# Refining an antibody Fv against a Corallococcus DUF5666 protein

The target was a DUF5666 domain-containing protein from Corallococcus: MVDAIYTGMVYSVSSKEVVISDKGTHLPLEIGAGTRVLRDGKAISVTQLKEGEKVRAVVNLVGKSHTREIAVLTGAKARRAAGLR

The starting binder was an antibody Fv: VH: DVQLQESGPSLVKPSQTLSLTCSVTGDSVSSQQWSWIRKFPGNRLEYMGYVDYDGDTDYNPSLKSRISITRDTSKNQYYLDLNSVTTEDTATYYCANLIIGYWGQGTLVTVSA VL: DIVLTQSPATLSVTPGNSVSLSCRASQSVGKYLHWYQQKSHESPRLLIKYASKLRSGIPSRFSGSGSGTDFTLSINSVETEDFGMYFCQQSGKKVNTFGGGTKLEIK

Backbone model:
């Protein structure tokens, strides 16, 4: 129902958790079977994320938070996709 | 492979501005978060601040308005300016990416009349 | 600011023996505690991130444990290349802080 969107840098990666960091604030994201991880619009495994990569995460906030998607942002394409000016 | 290299003067007089450059190779300055850290005589480390991937900065409050961290994406460099230095600012200065854990070799800056 | 207290200040060990280094935070930092090695005239080298995650290229004899305020770096069967300074660093609060270090030296 309600999704939150977070932008940050990949801080830590495991098969069950991705921590992202923005402005010194850390956000641990639970990785489940339904979580999509994308680079350049293509699916990748969560363990292919690298620390320091800029990402956009979509988190469903209904009940227990669940990560729907983590997409790697790169260059000008990432800025346009994230709505940054 | 990411490499960081500090450069700048090794001696600065009190009341002047300490200015250092970090040259980054193997990654883009515009895609990561880049920090300055200093190590005082006696091995105490102090985090000074960072510039992040969108150009925003965050500074240690202990340095207040004396510090400025900037970048030049066309040169793939970022910079430290520390104003109004005193002998207490004598330290080895490191550039670093604290997320990935890469540090430069450090450069000793002495503040002395 | 979060104070990180490392103990012991100096640890003398014969190669082949195992050791544990302690880092205690003045307030909880969750798992946002990291371990570095710094040998003389070298850059700090990140060994362990996020309390227990071993960095790529770091020997498996290194391990980290703990959360909250009490953290341990363990070295199973110390080798001669392991001597040097070890620092903890926290990033759980906005102002990053570092421990005072533990010197690991040959007995």
């Amino acid at each position: 129902m309600v999704d939150a969107i977070y932008t940050g840098m990949v801080y830590s990666v495991s098969s069950k958790e991705v921590v992202i960091s923005d402005k010194g604030t850390h956000l641990p994201l639970e990785i489940g079977a339904g979580t999509r991880v994308l680079r350049d619009g293509k699916a990748i495994s969560v363990t292919q994320l690298k620390e320091g990569e800029k990402v956009r995460a979509v988190v469903n906030l209904v009940g227990k938070s669940h990560t729907r998607e983590i997409a790697v942002l790169t260059g000008a394409k990432a800025r346009r996709a994230a709505g940054l000016r | 492979d990411v490499q960081l290299q500090e450069s700048g003067p090794s001696l600065v007089k009190p009341s002047q501005t300490l200015s250092l450059t970090c040259s980054v190779t193997g990654d883009s300055v515009s895609s990561q978060q880049w920090s300055w850290i200093r190590k005082f005589p006696g091995n105490r480390l102090e985090y000074m601040g960072y510039v992040d991937y969108d150009g925003d900065t965050d500074y240690n409050p202990s340095l207040k308005s004396r510090i400025s961290i900037t970048r030049d994406t066309s040169k793939n460099q970022y910079y430290l300016d520390l104003n109004s230095v005193t002998t207490e600012d004598t330290a080895t200065y490191y550039c670093a990416n604290l997320i990935i854990g890469y540090w430069g070799q450090g450069t000793l800056v002495t503040v002395s009349a | 600011d979060i104070v990180l207290t490392q103990s012991p200040a100096t640890l003398s060990v014969t190669p082949g023996n195992s050791v544990s280094l302690s880092c205690r935070a003045s307030q909880s930092v969750g798992k946002y505690l990291h371990w570095y090695q710094q040998k003389s005239h070298e850059s700090p080298r990140l060994l362990i991130k996020y309390a227990s995650k071993l960095r790529s290229g770091i020997p498996s004899r290194f391990s980290g444990s703990g959360s909250g305020t009490d953290f341990t770096l363990s070295i199973n069967s110390v080798e001669t290349e392991d001597f040097g300074m070890y620092f903890c660093q926290q990033s759980g609060k906005k102002v990053n802080t570092f421990g005072g270090g533990t010197k690991l030296e040959i007995k």

Residues are numbered sequentially along each chain, and binder residues are marked VH or VL. None of these antibodies was made or assayed; all structures and binding effects are predictions.

The site lay mostly on the target's β-strands. In the starting model, target Met9, Tyr11 and Val19 offered a largely nonpolar surface to VH Ile99 and several VL side chains. Charged residues lay in the adjoining loops: target Lys23 paired with VH Asp54 and Asp56, and target Glu51 with VL Lys49 and Arg55. Each mutant was built on the current lead, the best design up to that point, beginning with this Fv.

## VH Asp56→Glu + VL Tyr32→Phe + VL Lys49→Ser

VH Asp56 formed a salt bridge with target Lys23, and VL Tyr32 rested against target Tyr11, Val19 and His26. VL Lys49, a framework residue, lay along target Tyr11, hydrogen-bonded to its backbone and paired with target Glu51.

The mutant came out far behind in the prediction. It had no reliable bound structure, and the loss could not be assigned to any one replacement.

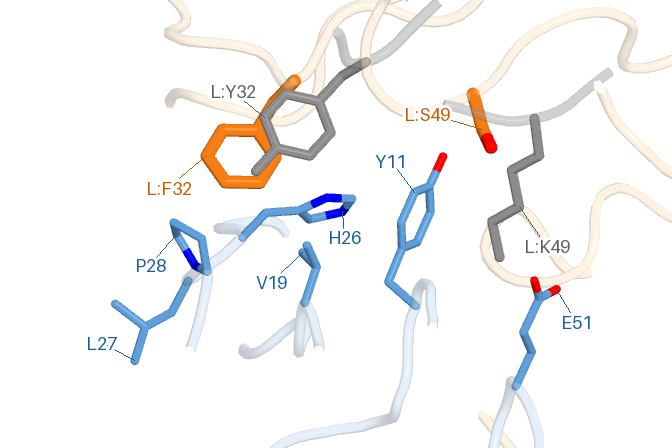
VL Tyr32→Phe + VL Lys49→Ser are shown near target Tyr11, Val19, His26 and Glu51, with old side chains gray, new ones orange and target residues blue. Each close-up shows one of several predicted models, with close polar atoms joined by dashes; a bond that most other predictions lack is treated as absent in the text.

## VH Asp54→Tyr + VH Asp56→Val + VL Lys53→Thr

Both VH aspartates, in CDR-H2, formed salt bridges with target Lys23. VL Lys53, in CDR-L2, only grazed target Ser12, Val13 and Ser14.

This combination was predicted to bind far worse, and its position on the target was uncertain. Removing both acidic partners of target Lys23 was a plausible cause, though the replacements were not separated.

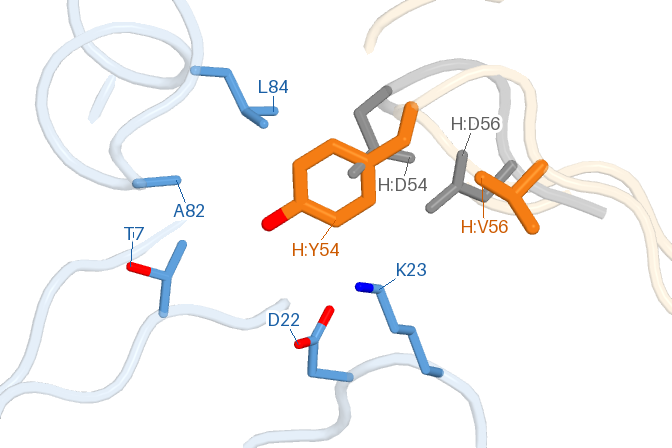
VH Asp54→Tyr + VH Asp56→Val are shown with target Thr7, Asp22 and Lys23.

## VH Gln32→Pro + VH Asp54→Asn + VL Tyr32→Phe

VH Gln32, in CDR-H1, hydrogen-bonded to the backbone of target Gly52. VH Asp54 paired with target Lys23, while VL Tyr32 covered target Tyr11, Val19 and His26.

By the model, the mutant was much less likely to bind, and no dependable complex emerged. Proline cannot reproduce glutamine's side-chain hydrogen bond and restricts the backbone, but its share of the loss was unknown.

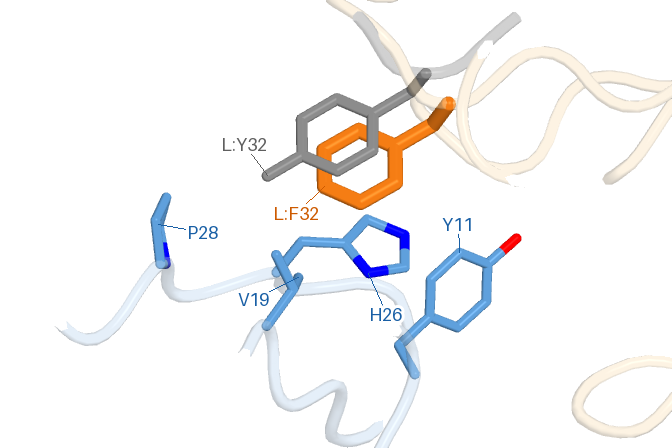
VL Tyr32→Phe is shown beside target Tyr11, Val19, His26 and Pro28.

## VH Gln32→Ser + VH Gly101→His + VL Tyr32→Phe

VH Gln32 contacted target Gly52, and VL Tyr32 the patch around target Tyr11. VH Gly101, in CDR-H3, had no consistent partner on the target.

Together the replacements were predicted to be very harmful, so the starting design remained the current lead. There was no trustworthy pose to inspect. Serine may have been too short to reach target Gly52, or histidine too bulky for a glycine position.

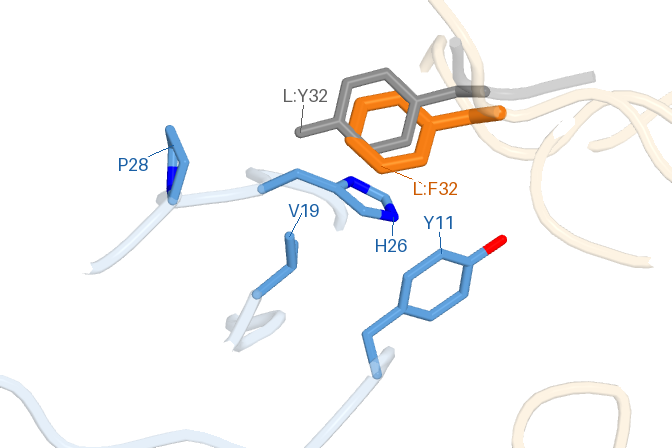
Target Tyr11, Val19, His26 and Pro28 are drawn around VL Tyr32→Phe.

## VH Ser31→Glu + VL Arg55→Lys + VL Gly92→Ala

VH Ser31, in CDR-H1, just brushed target Gly52. VL Arg55, in CDR-L2, paired with target Glu51, and VL Gly92, in CDR-L3, made no lasting contact.

This mutant came out ahead in the prediction and became the current lead. VH Glu31 formed salt bridges with target Lys54 and Arg79, VL Lys55 kept the pairing with target Glu51, and VL Ala92 still had no regular partner. Elsewhere, VH Tyr50 gained a hydrogen bond to the backbone of target Lys23, VL Ser91 gained one to target His26, and VL Lys94 settled against target Gly24. The new charge pairing was an appealing explanation, but the gain belonged to the set as a whole.

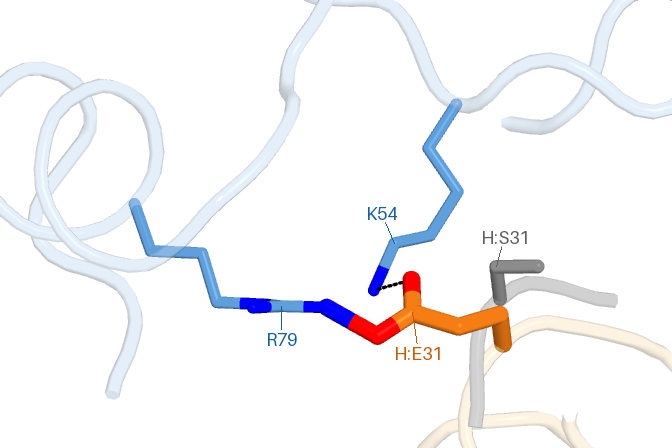
VH Ser31→Glu is shown with target Lys54 and Arg79.

## VL Lys49→Asn

VL Lys49 spanned target Tyr11 and Glu51, hydrogen-bonding to the backbone of the first and forming a salt bridge with the second.

With asparagine there, the Fv was predicted to bind far more weakly. The model could not place it reliably. A short, neutral amide probably lacked both the reach and the charge for lysine's job.

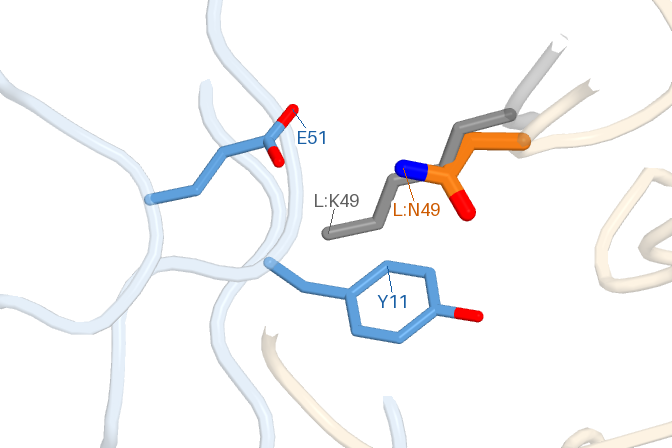
VL Lys49→Asn is shown beside target Tyr11 and Glu51.

## VL Lys49→Thr

The same lysine, lying against target Tyr11 and Glu51, was next replaced by the small, β-branched threonine.

The prediction put this mutant far behind, again without a settled binding mode. The asparagine and threonine results together suggested that this framework position needed a long, positive side chain. Losing it could also have accounted for the earlier mutant containing VL Ser49.

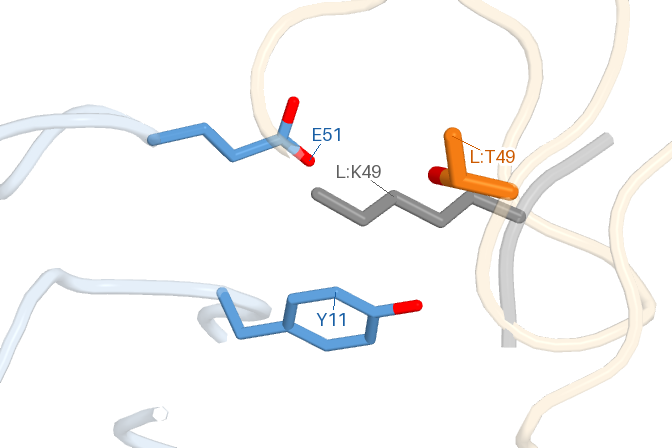
VL Lys49→Thr is shown with target Tyr11 and Glu51.

## VL Tyr32→Phe

In the current lead, VL Tyr32 of CDR-L1 leaned on target His26. This replacement, now made alone, removed only its hydroxyl.

The mutant was predicted to bind worse. The phenylalanine ring touched target Tyr11, Val19 and His26, so the contacts did not explain the decline. The loss was smaller than in the earlier combinations containing this replacement, suggesting that their other changes had added to the damage.

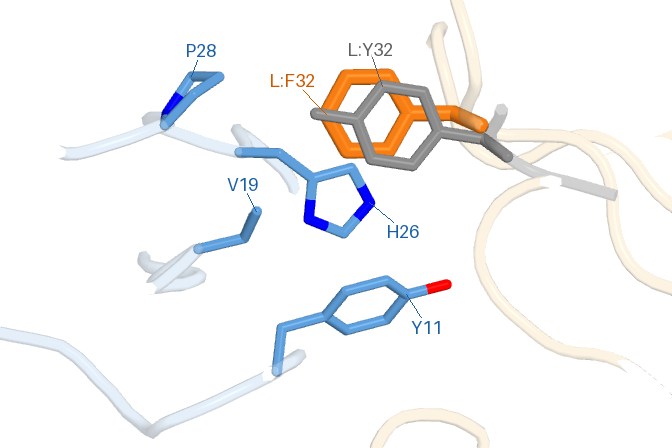
VL Tyr32→Phe appears with target Tyr11, Val19, His26 and Pro28.

## VL Tyr50→Gly

VL Tyr50, in CDR-L2, lay over target Ser12 and Val19 and hydrogen-bonded to target Glu17. Glycine removed the entire side chain.

The replacement was predicted to be harmless but brought no clear gain, and the current lead kept its tyrosine. VL Gly50 made no stable contact, while VH Tyr53 gained a hydrogen bond to the backbone of target Thr7. Either that bond compensated, or the lost contacts had contributed little.

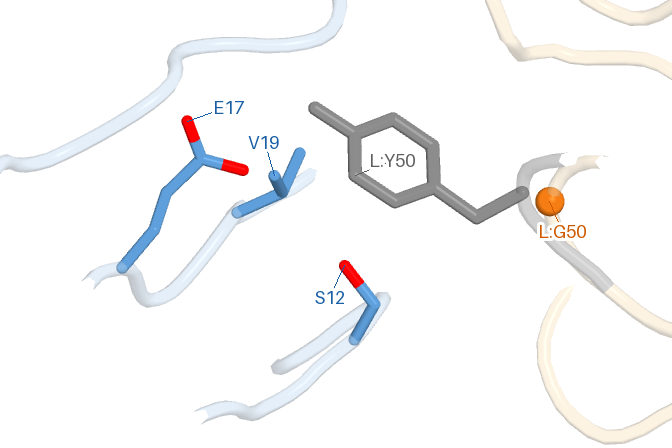
VL Tyr50→Gly is shown with target Ser12, Glu17 and Val19.

## VH Ile99→Arg

VH Ile99, in CDR-H3, nestled against target Met9 and Tyr11.

Arginine made the Fv far less likely to bind, by the model, and no convincing pose was found. A long, charged side chain was probably difficult to fit and costly to strip of water on this nonpolar patch.

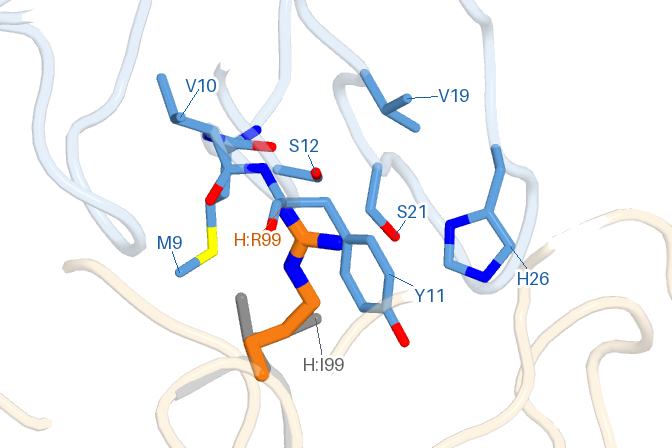
VH Ile99→Arg is laid onto the earlier design's pose, near target Met9, Val10, Tyr11 and Val19.

## VH Asp54→Asn

VH Asp54 shared target Lys23 with VH Asp56. Asparagine kept roughly the same shape while removing the charge.

This mutant was predicted to bind more tightly and became the current lead. VH Asn54 only skimmed target Lys23, and VH Tyr50 lost its hydrogen bond to that residue's backbone, so the contacts alone did not explain the gain. One possibility was reduced repulsion: VH Asp52, Asp54 and Asp56 had crowded one loop, with VH Asp52 close to target Asp22 in the starting model.

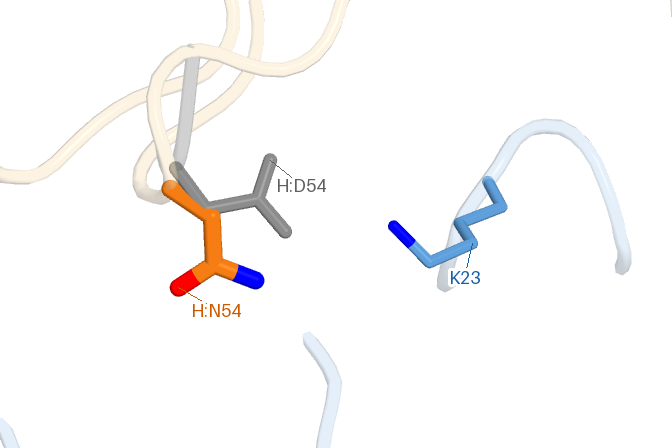
VH Asp54→Asn is shown beside target Lys23.

## VH Glu31→Ser + VL Lys55→Arg + VL Ala92→Ser

In the current lead, VH Glu31 paired with target Arg79 and VL Lys55 with target Glu51, while VL Ala92 had no steady partner. The first two replacements restored starting residues.

The mutant came out behind in the prediction. VH Ser31 made only glancing contact with target Met9 and Gly52, VL Arg55 kept the salt bridge, and VL Ser92 grazed target Gly24. VH Tyr53 also gained contact with target Gly8, and VL Tyr32 with target Tyr11. The result fitted a useful role for VH Glu31, still without isolating it.

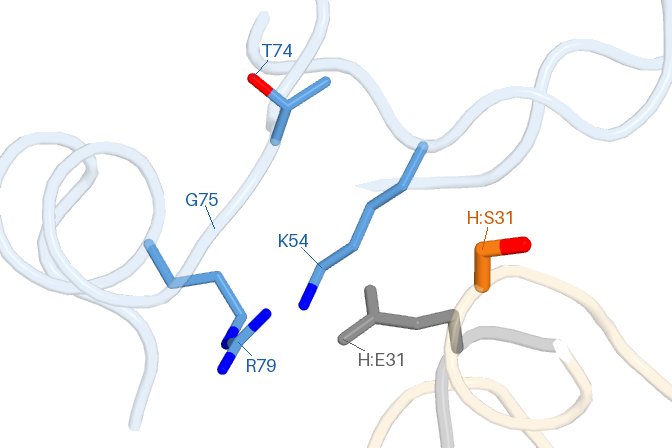
VH Glu31→Ser is shown with target Lys54, Thr74, Gly75 and Arg79.

## VH Ile99→Val + VL Lys49→Trp + VL Lys94→Arg

VH Ile99 touched target Met9 and Tyr11, VL Lys49 engaged target Tyr11 and Glu51, and VL Lys94, in CDR-L3, rested on target Gly24.

Predicted binding was far weaker, with no well-defined complex. Given the single replacements at VL position 49, losing that lysine was the likeliest cause, although the other changes may have contributed.

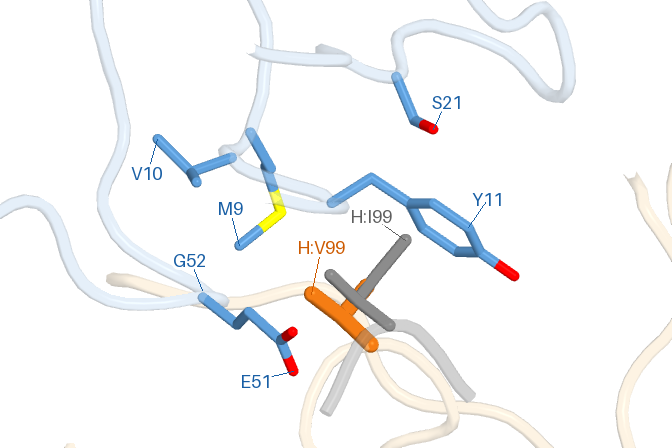
VH Ile99→Val is laid onto the earlier design's pose, with target Met9, Tyr11, Glu51 and Gly52.

## VH Ile99→Leu

VH Ile99, against target Met9 and Tyr11, was exchanged for its isomer, which branches one carbon farther from the backbone.

The replacement was predicted to be harmful. Leucine touched the same residues, and VL Tyr32 and Tyr50 both gained contact with target Tyr11. These contacts gave no clear reason for the loss, though a subtle difference in fit was possible.

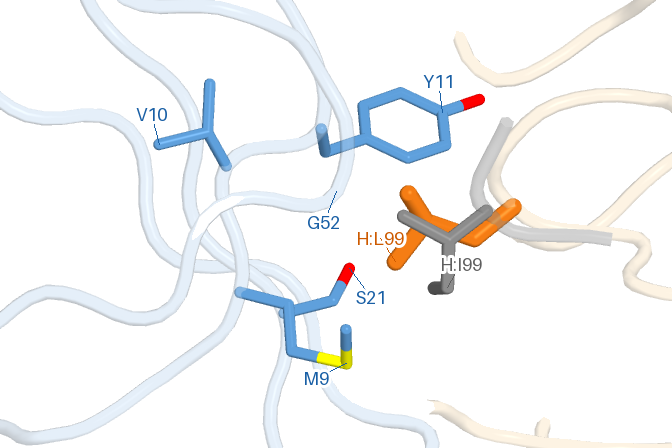
VH Ile99→Leu is shown with target Met9, Val10, Tyr11, Ser21 and Gly52.

## VL Ser91→Asp

VL Ser91, in CDR-L3, hydrogen-bonded to target Tyr11 and His26, and its backbone also bonded to that histidine.

The aspartate mutant was predicted to bind better and was carried forward as the current lead. VL Asp91 kept the bond to target Tyr11 and now pressed against that residue, as did VL Tyr32 and Tyr50. Its backbone bond to target His26 survived, but the side-chain bond did not. Packing was also lost between VH Tyr50 and target Lys23, and between VL Lys94 and target Gly24. A carboxylate is a strong acceptor for a tyrosine hydroxyl, which, with the closer enclosure of target Tyr11, may have outweighed those losses.

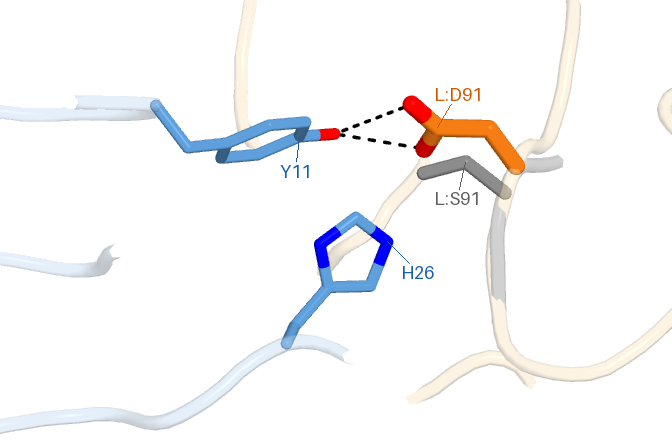
VL Ser91→Asp is shown with target Tyr11 and His26.

## VH Ile100→Gly

In the current lead, VH Ile100 of CDR-H3 lay against target Glu51 and Gly52.

By the model, this mutant was less likely to bind. Glycine made no persistent contact with the target, so it probably left a gap and may also have loosened the loop.

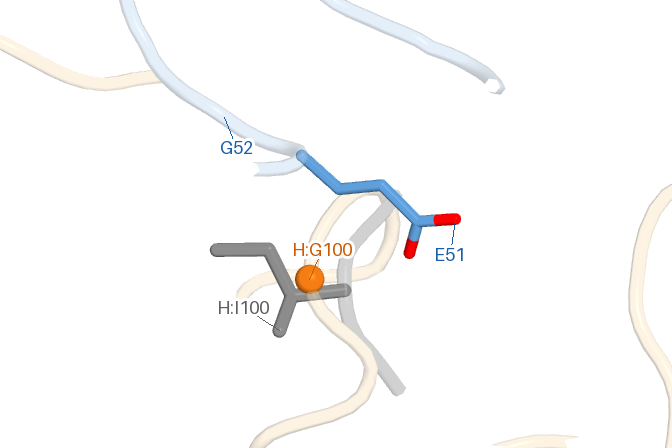
VH Ile100→Gly is shown beside target Glu51 and Gly52.

## VH Ile99→Leu with VL Asp91 in place

Leucine was tried again, now in a lead where VH Ile99 contacted only target Tyr11.

The mutant came out about level in the prediction, and isoleucine stayed. VH Leu99 reached target Met9, Tyr11 and Glu51, yet the wider contact brought no advantage. Its earlier cost apparently depended on the surrounding residues.

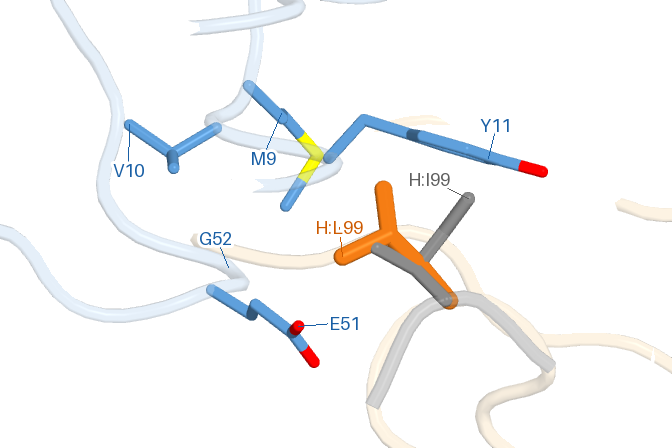
VH Ile99→Leu is shown with target Met9, Val10, Tyr11, Glu51 and Gly52.

## The final design

The best design overall was the lead established by VL Ser91→Asp: VH: DVQLQESGPSLVKPSQTLSLTCSVTGDSVSEQQWSWIRKFPGNRLEYMGYVDYNGDTDYNPSLKSRISITRDTSKNQYYLDLNSVTTEDTATYYCANLIIGYWGQGTLVTVSA VL: DIVLTQSPATLSVTPGNSVSLSCRASQSVGKYLHWYQQKSHESPRLLIKYASKLKSGIPSRFSGSGSGTDFTLSINSVETEDFGMYFCQQDAKKVNTFGGGTKLEIK

It carried VH Ser31→Glu + VH Asp54→Asn + VL Arg55→Lys + VL Ser91→Asp + VL Gly92→Ala. It was predicted to bind far better than the starting Fv, and its interface was modelled with confidence.

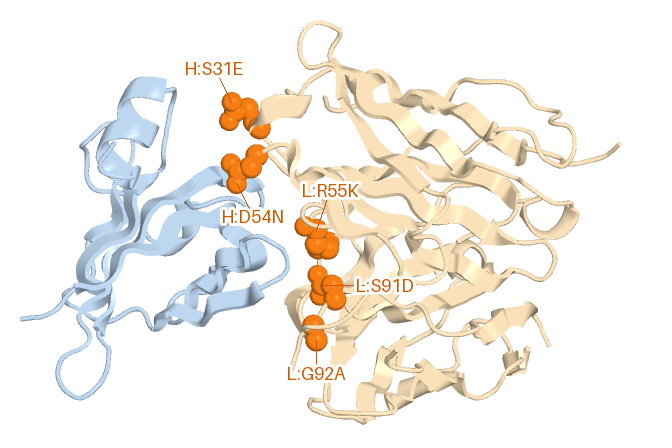
The whole final complex is shown with the target pale blue, the binder pale orange and the side chains that differ from the start as orange spheres.

## What this target wants from a binder

The predictions favored a close enclosure of target Tyr11, with hydrogen bonds from VL His34 and Asp91 and packing from VL Tyr32 and VH Ile99. Tyrosine was preferred to phenylalanine at VL position 32. VH position 99 suited a branched nonpolar residue, with leucine at best matching isoleucine. Beside it, VH Ile100 supplied useful bulk against target Glu51 and Gly52, whereas the ring of VL Tyr50 appeared dispensable when it was removed.

Around that center, the predictions favored complementary charges. The clearest case was the long, positive VL Lys49, joined at target Glu51 by VL Lys55. In the final model, VH Asp52 and Asp56 paired with target Lys23, while neutral asparagine was preferred to another aspartate at VH position 54. VH Glu31 paired with target Lys54, though its benefit was seen only in combination.

The changes to avoid, by these predictions, were a short neutral residue at VL position 49, arginine at VH position 99, glycine at VH position 100 and, less certainly, removing the acids at VH positions 54 and 56 together.